# Mutating a nanobody against a Caballeronia DUF2591 protein

The target was a DUF2591 domain-containing protein from Caballeronia.

Target sequence: MNVAQLSGAQLDYWVAKAEGLEAQVKHACGMDWCQVDVQYAGFIQYQPSENWHIAAPIMERQKYVVYPMPRVDGKLEWLAEAGLNPIFHGMFTDESPKVAICRLRVAEAFGHEVRE

Starting nanobody, numbered sequentially along the chain: QVQLVESGGGLVQPGGSLRLSCAASGFTSEIYDILAMGWFRQAPGQGLEAVAAISLRLGRTYYADSVKGRFTISRDNSKNTLYLQMNSLRAEDTAVYYCAAKVLIRGTPNTIELYWGQGTLVTVSS

Predicted complex (target, then binder):
């Protein structure tokens, strides 16, 4: 599975794996959800691709640089670039800066493709 | 038609110097944004090794430990030309050197692609 195309619960799952968390994807309410195992609370929802409270600490710790890259139609995209490592494998874009950050984190840990 | 072309390889004695160039052509700014460029090398019988890279937007550089202090990556004021200054060359630096570029292709959505040159041979021998 190409990291540049990961989104939603699958992206969240691979971010959890990159962060060393025990994770699963559950289907509920017509949607897929990533959950991580938390001591004393069991599995809880984990959405780094949707939640700055999770994505921002990742960006800060990994020293990622995130900046806007407009599309041809003028709509905004964001590029995430690794700050301290070889940069050829650490650049991703998305309309969401959180998704770009998450894709970069997954690629940094596992390369440009992932599989179960 | 986009292209990366390396030049400047050759035969040099240990302790000598060479300067590699990589010319990027066809990357028109309406379509392409070159985000990073770098050098990789492959010695006979070995895998591909990252040597040096530069982020063109941020100016940050990376060097493999084996070349730190001896090699310098740079870009001239004309965009799209990359250099590798190689000093204090050793026999173990013998390899084919490849230029590579990570390029944003403008669109809806943008995509990012990696382009490679054909390589230039550097031989360090007495």
């Amino acid at each position: 599975m190409n990291v540049a195309q990961l989104s939603g619960a699958q992206l969240d799952y691979w971010v959890a794996k990159a962060e060393g968390l025990e994770a699963q994807v559950k289907h509920a309410c017509g949607m897929d959800w990533c959950q991580v195992d938390v001591q004393y609370a069991g599995f809880i929802q984990y959405q780094p691709s949707e939640n700055w409270h999770i994505a921002a600490p990742i960006m800060e710790r990994q020293k990622y640089v995130v900046y806007p890259m407009p599309r041809v139609d003028g709509k905004l995209e964001w590029l995430a670039e690794a700050g301290l490592n070889p940069i050829f494998h650490g650049m991703f874009t998305d309309e969401s800066p959180k998704v770009a950050i998450c894709r970069l984190r997954v690629a940094e840990a596992f390369g440009h493709e992932v599989r179960e | 038609q986009v292209q990366l072309v390396e030049s400047g390889g050759g035969l040099v004695q240990p302790g000598g110097s060479l300067r590699l160039s990589c010319a990027a052509s066809g990357f028109t700014s309406e379509i392409y944004d070159i985000l990073a460029m770098g050098w990789f090398r492959q010695a006979p019988g070995q895998g591909l090794e990252a040597v040096a890279a530069i982020s063109l937007r941020l100016g940050r550089t990376y060097y493999a430990d084996s070349v730190k202090g001896r090699f310098t990556i740079s870009r001239d004021n004309s965009k799209n030309t990359l250099y590798l200054q190689m000093n204090s060359l050793r026999a173990e630096d013998t390899a084919v050197y490849y230029c590579a570029a990570k390029v944003l292709i403008r669109g809806t959505p943008n995509t990012i692609e990696l382009y490679w040159g054909q390589g230039t041979l550097v031989t360090v021998s007495s």

All structures and changes in binding described here came from computation, not experiment.

## 1. R106I

R106I, in the binder's CDR3, was predicted to be damaging. Arg106 had only grazed target Val72, yet with isoleucine there the nanobody could not be placed reliably on the target. So marginal a contact did not explain the result, and the starting design was retained.

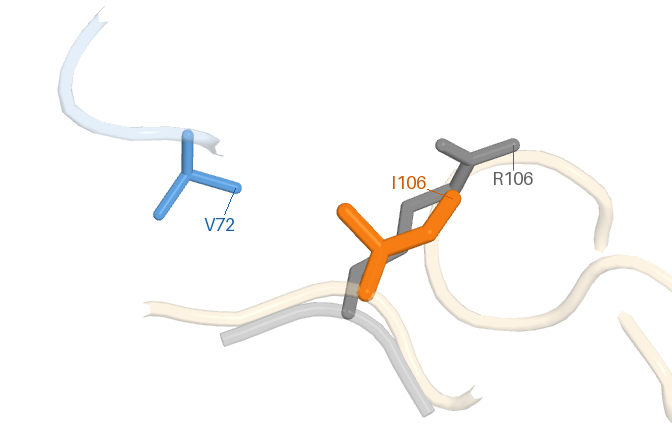
R106I beside target Val72, with the old side chain in gray, the new one in orange and the target in blue. These views use one predicted model apiece and draw its polar contacts as dashes; only those that persist from model to model count as bonds in the text.

## 2. I54F

The CDR2 mutation I54F was predicted to be tolerated, leaving binding essentially unchanged. Neither isoleucine nor phenylalanine kept a lasting contact with the target, so the larger ring apparently had nothing to add. The mutation was not carried forward.

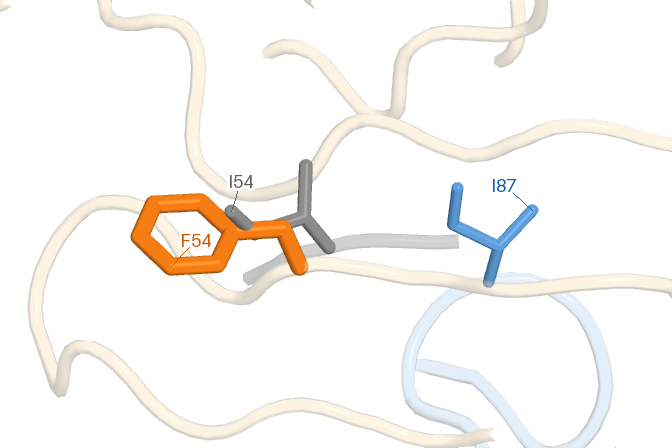
I54F, shown with target Ile87.

## 3. L104Y

For L104Y, in CDR3, the predicted effect was damaging. Tyrosine preserved leucine's packing against target Met69 and added a hydrogen bond to target Glu77, while binder Arg106 settled against target Val72. However, binder Gly107 lost its backbone hydrogen bond with Val72, and binder Thr108 left target Arg71 and Asp73. Accommodating the ring may have cost the loop more than the new bond returned. Leu104 stayed.

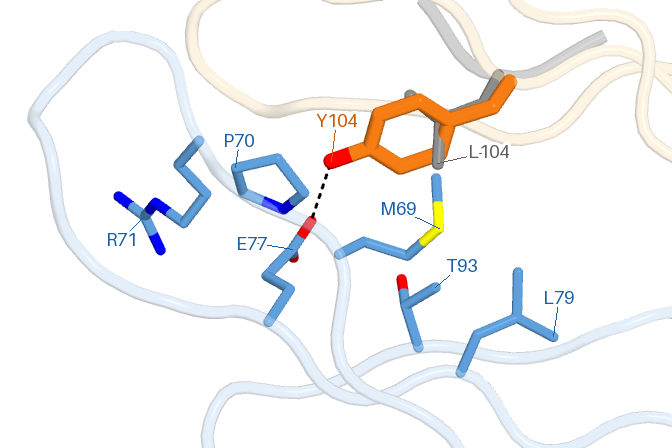
L104Y among target Met69, Arg71, Glu77 and Leu79.

## 4. S55T

S55T, in CDR2, was predicted to be advantageous. Serine had formed a hydrogen bond to target Glu81, whereas threonine packed against both Glu81 and target Pro86. Its extra methyl group plausibly suited the nonpolar proline ring while adding little bulk. This variant became the best design so far.

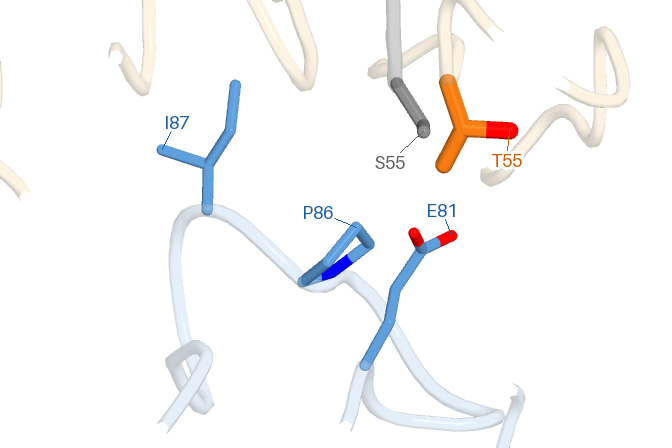
S55T with target Glu81, Pro86 and Ile87.

## 5. N110Y/I112L

Together, the CDR3 mutations N110Y/I112L were predicted to be advantageous. Binder Asn110 had hydrogen-bonded to target Glu77 and to the backbone of target Met69 and Pro70. Tyrosine gave up those bonds, kept the packing against target Arg71, and reached target Val72, touching it and hydrogen-bonding to its backbone. At binder position 112, isoleucine had rested on target Met91, while leucine met target Ala4 and Phe92.

The rest of the interface shifted too. Binder Ala36 moved from target Ile87 to Pro86, where binder Ala53 joined it, and binder Thr55 reached target Met91. Binder Leu58 left target Val65, and binder Gly107 lost its backbone bond with target Val72. The benefit may have come from this overall reseating and could not be assigned to either mutation alone. Both joined S55T in the best design so far.

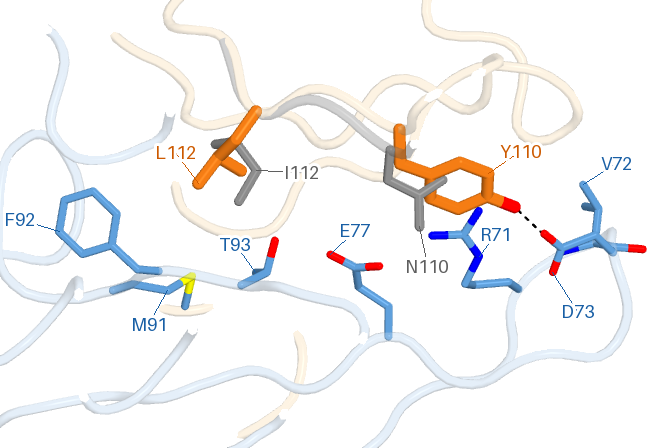
N110Y/I112L with target Arg71, Val72, Glu77, Met91 and Phe92, the old binder laid onto the new pose.

## 6. T55Q

T55Q was predicted to be severely damaging. Binder Thr55 had fitted against target Glu81, Pro86 and Met91, and the glutamine variant yielded no dependable binding arrangement. A longer, more polar side chain was probably hard to accommodate there. Threonine was kept.

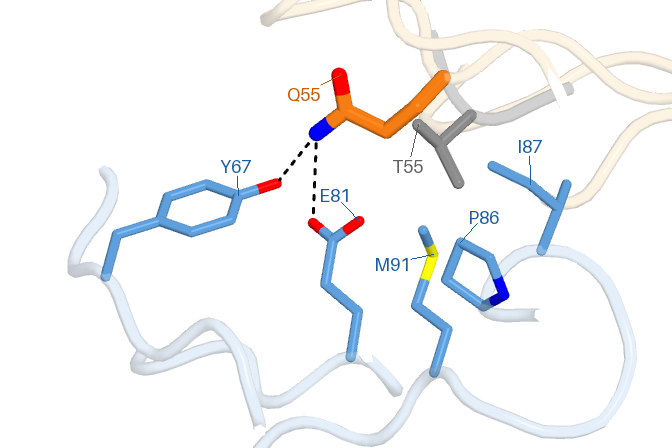
T55Q amid target Tyr67, Glu81, Pro86 and Met91.

## 7. Y62I

A strongly damaging effect was predicted for Y62I, in CDR2. Tyrosine had lain along the target loop of Gly83, Leu84, Asn85 and Pro86 and hydrogen-bonded to the backbone of target Ala82. Isoleucine touched only Pro86, and binder Ala36 and Thr55 also lost packing. Although binder Arg60 picked up a bond to the Ala82 backbone, a short branched side chain seemed a poor substitute for a broad ring covering the loop. Tyr62 remained.

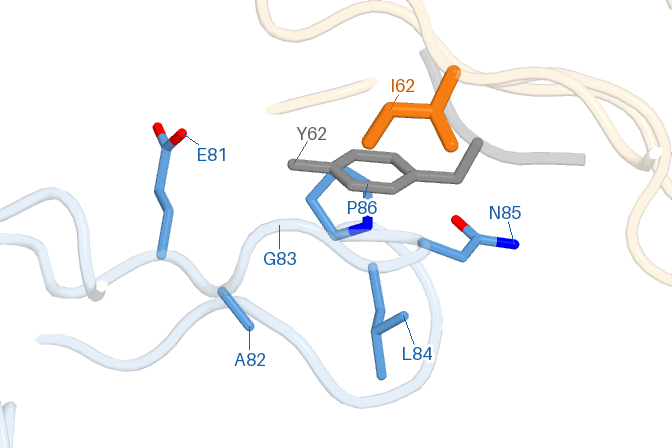
Y62I beside the target stretch from Glu81 to Pro86.

## 8. L35F

In CDR1, L35F was predicted to be highly damaging. Leucine had nestled against a hydrophobic patch formed by target Met69, Leu79 and Met91; with phenylalanine, no trustworthy complex emerged. Since both side chains are nonpolar, the likelier problem was the ring's size and rigidity. The variant was set aside.

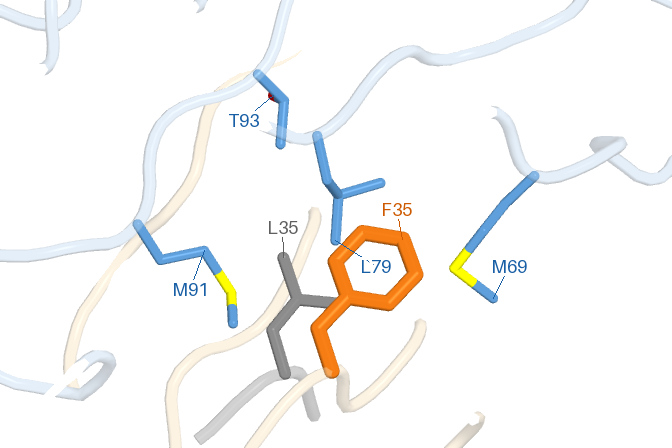
L35F with target Met69, Leu79, Met91 and Thr93.

## 9. Y110W

The prediction for Y110W was that it would be severely damaging. Tryptophan still lay against target Arg71 and also touched target Glu77, but it lost tyrosine's packing and backbone hydrogen bond at target Val72. Binder Thr55 also parted from target Glu81. The bulkier indole presumably could not offer a hydrogen bond where the tyrosine hydroxyl had, and Tyr110 was retained.

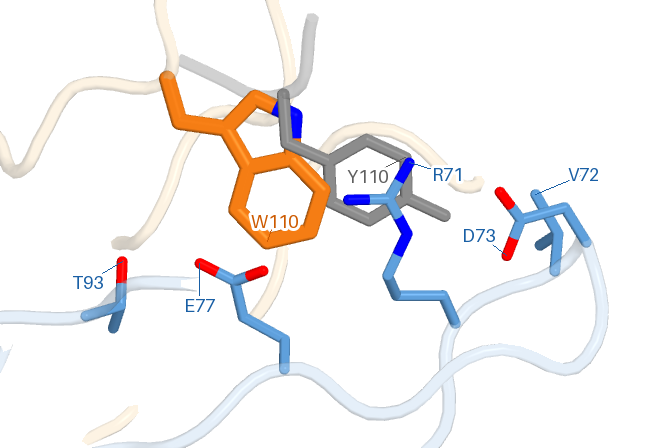
Y110W near target Arg71, Val72 and Glu77.

## 10. T55N/R57I

The CDR2 pair T55N/R57I was predicted to be strongly damaging. Asn55 replaced threonine's packing with hydrogen bonds to target Tyr67 and Glu81, while Ile57 touched target Tyr67 and Met69 as arginine had. Elsewhere, binder Tyr62 lost its bond to target Ala82 and its contact with target Leu84, and binder Leu104 came off target Met69. The new polar bonds apparently did not offset these losses, though the two mutations' effects could not be separated. Neither was kept.

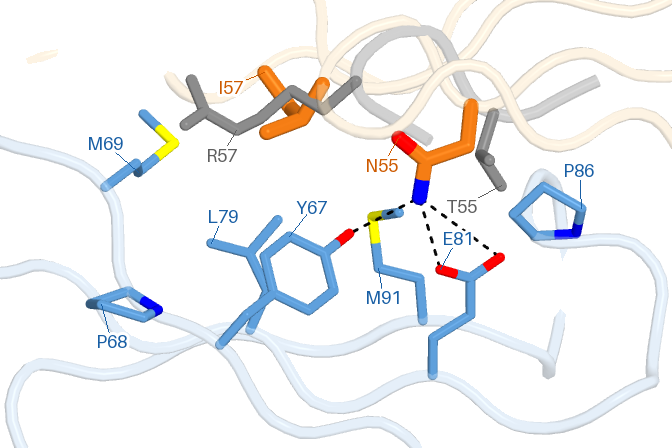
T55N/R57I with target Tyr67, Met69, Glu81, Pro86 and Met91.

## 11. K102T

K102T, in CDR3, came out as highly damaging in the prediction. Lysine had packed against target Ile87 and hydrogen-bonded to the backbone of target Pro86, Ile87 and Met91. Threonine merely touched Met91, and binder Thr55 and Leu114 lost contacts with Met91 and Ile87, respectively. Lysine's long chain likely delivered its charged amine to a cluster of backbone carbonyls beyond threonine's reach. Lys102 stayed.

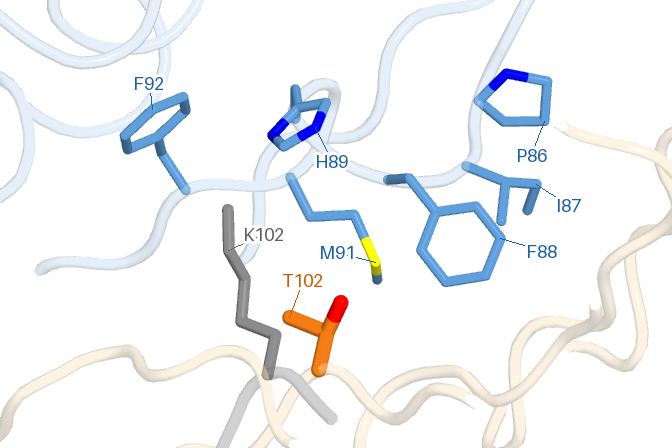
K102T alongside target Pro86, Ile87, Phe88 and Met91.

## 12. Y110F

Y110F was predicted to be damaging. Without the hydroxyl, the binder residue lost its hold on target Val72 and instead lay among target Met69, Pro70, Arg71, Glu77, Leu79 and Thr93, its own backbone bonding to Glu77. Some contacts formed elsewhere, but binder Thr55 left target Glu81 and Met91, and binder Arg57 left Met69. Wider contact around the ring was thus no guarantee of improvement. As with tryptophan, the result suggested that tyrosine's bond to Val72 helped seat the binder, and tyrosine was kept.

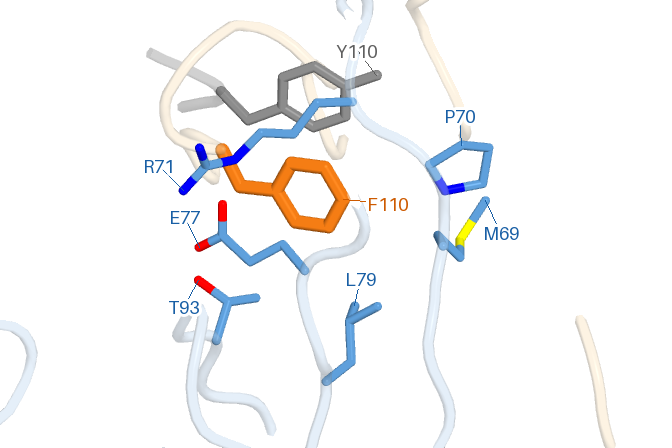
Y110F with target Met69, Pro70, Arg71, Glu77, Leu79 and Thr93, the old binder laid onto the new pose.

## 13. M37Q

In CDR1, M37Q was predicted to be advantageous. Methionine and glutamine each only brushed target Ile87. Farther away, binder Tyr110 gained packing against target Glu77, and binder Thr55 lost its contact with target Glu81. These changes offered no clear explanation for the gain. The variant became the best design so far.

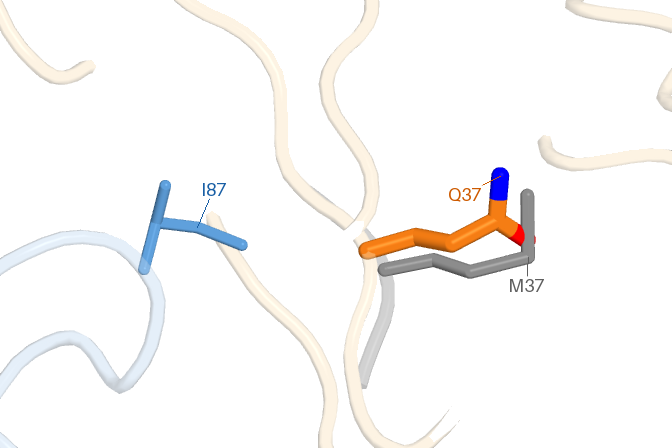
M37Q next to target Ile87.

## 14. D33R

A damaging effect was predicted for D33R, also in CDR1. Aspartate had made glancing contact with target Met69, arginine found no stable partner, and binder Ala36 lost its packing against target Met91. Reversing the charge may have disturbed the loop indirectly, but the contacts left the cause uncertain. Asp33 was retained.

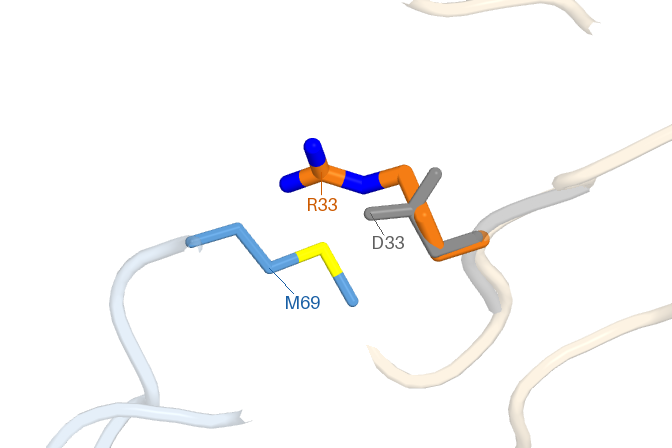
D33R, shown with target Met69.

## 15. T55Y

T55Y was predicted to be severely damaging. Binder Thr55 had sat against target Pro86 and Met91, whereas the tyrosine variant had no reliable placement on the target. Like the glutamine result, this pointed to a site with little spare room. The mutation was dropped.

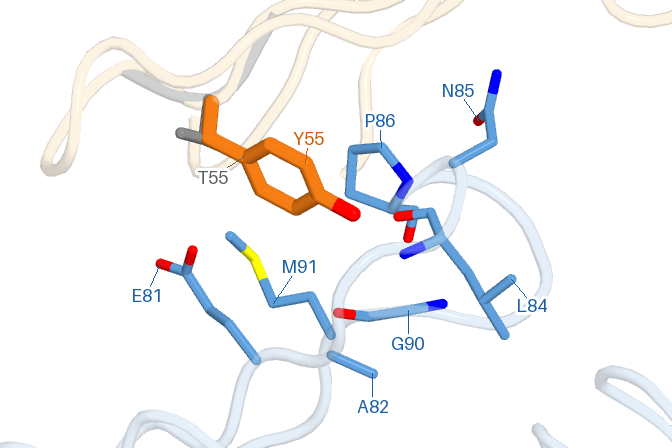
T55Y with target Glu81, Pro86 and Met91, the variant laid onto the earlier design's pose.

## The best design and what the predictions favored

The best design overall carried M37Q/S55T/N110Y/I112L. It was predicted to bind far better than the starting nanobody, with a confidently modelled interface.

Final sequence: QVQLVESGGGLVQPGGSLRLSCAASGFTSEIYDILAQGWFRQAPGQGLEAVAAITLRLGRTYYADSVKGRFTISRDNSKNTLYLQMNSLRAEDTAVYYCAAKVLIRGTPYTLELYWGQGTLVTVSS

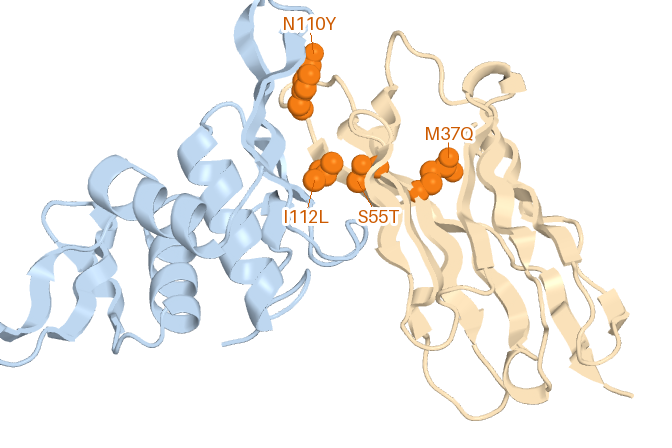
The whole final complex, with the target in pale blue, the binder in pale orange and the side chains of M37Q/S55T/N110Y/I112L as orange spheres.

The predictions favored a binder that combined hydrogen bonds to the target's backbone with closely fitted nonpolar packing. The bonds called for side chains with the right reach and polar tip: binder Tyr62 covering the target loop from Ala82 to Pro86, binder Lys102 reaching target Pro86, Ile87 and Met91, and binder Tyr110 meeting target Val72.

For packing, modest size was preferred. This meant leucine at binder position 35 against target Met69, Leu79 and Met91, compact threonine at 55 against target Pro86 and Met91, and leucine at 104 against target Met69. Binder Leu112, on target Ala4 and Phe92, was supported only in combination with Tyr110, and binder Gln37 was favored for no evident structural reason. Binder Phe40, Leu114 and Trp116 gathered around target Phe88 but were never varied.

The predictions argued against aromatic rings at binder positions 35 and 104, side chains larger than threonine at 55, arginine at 33 and isoleucine at 106. They also disfavored giving up the bonds that binder Tyr62, Lys102 and Tyr110 made to the target's backbone, even when the replacement touched more of the target.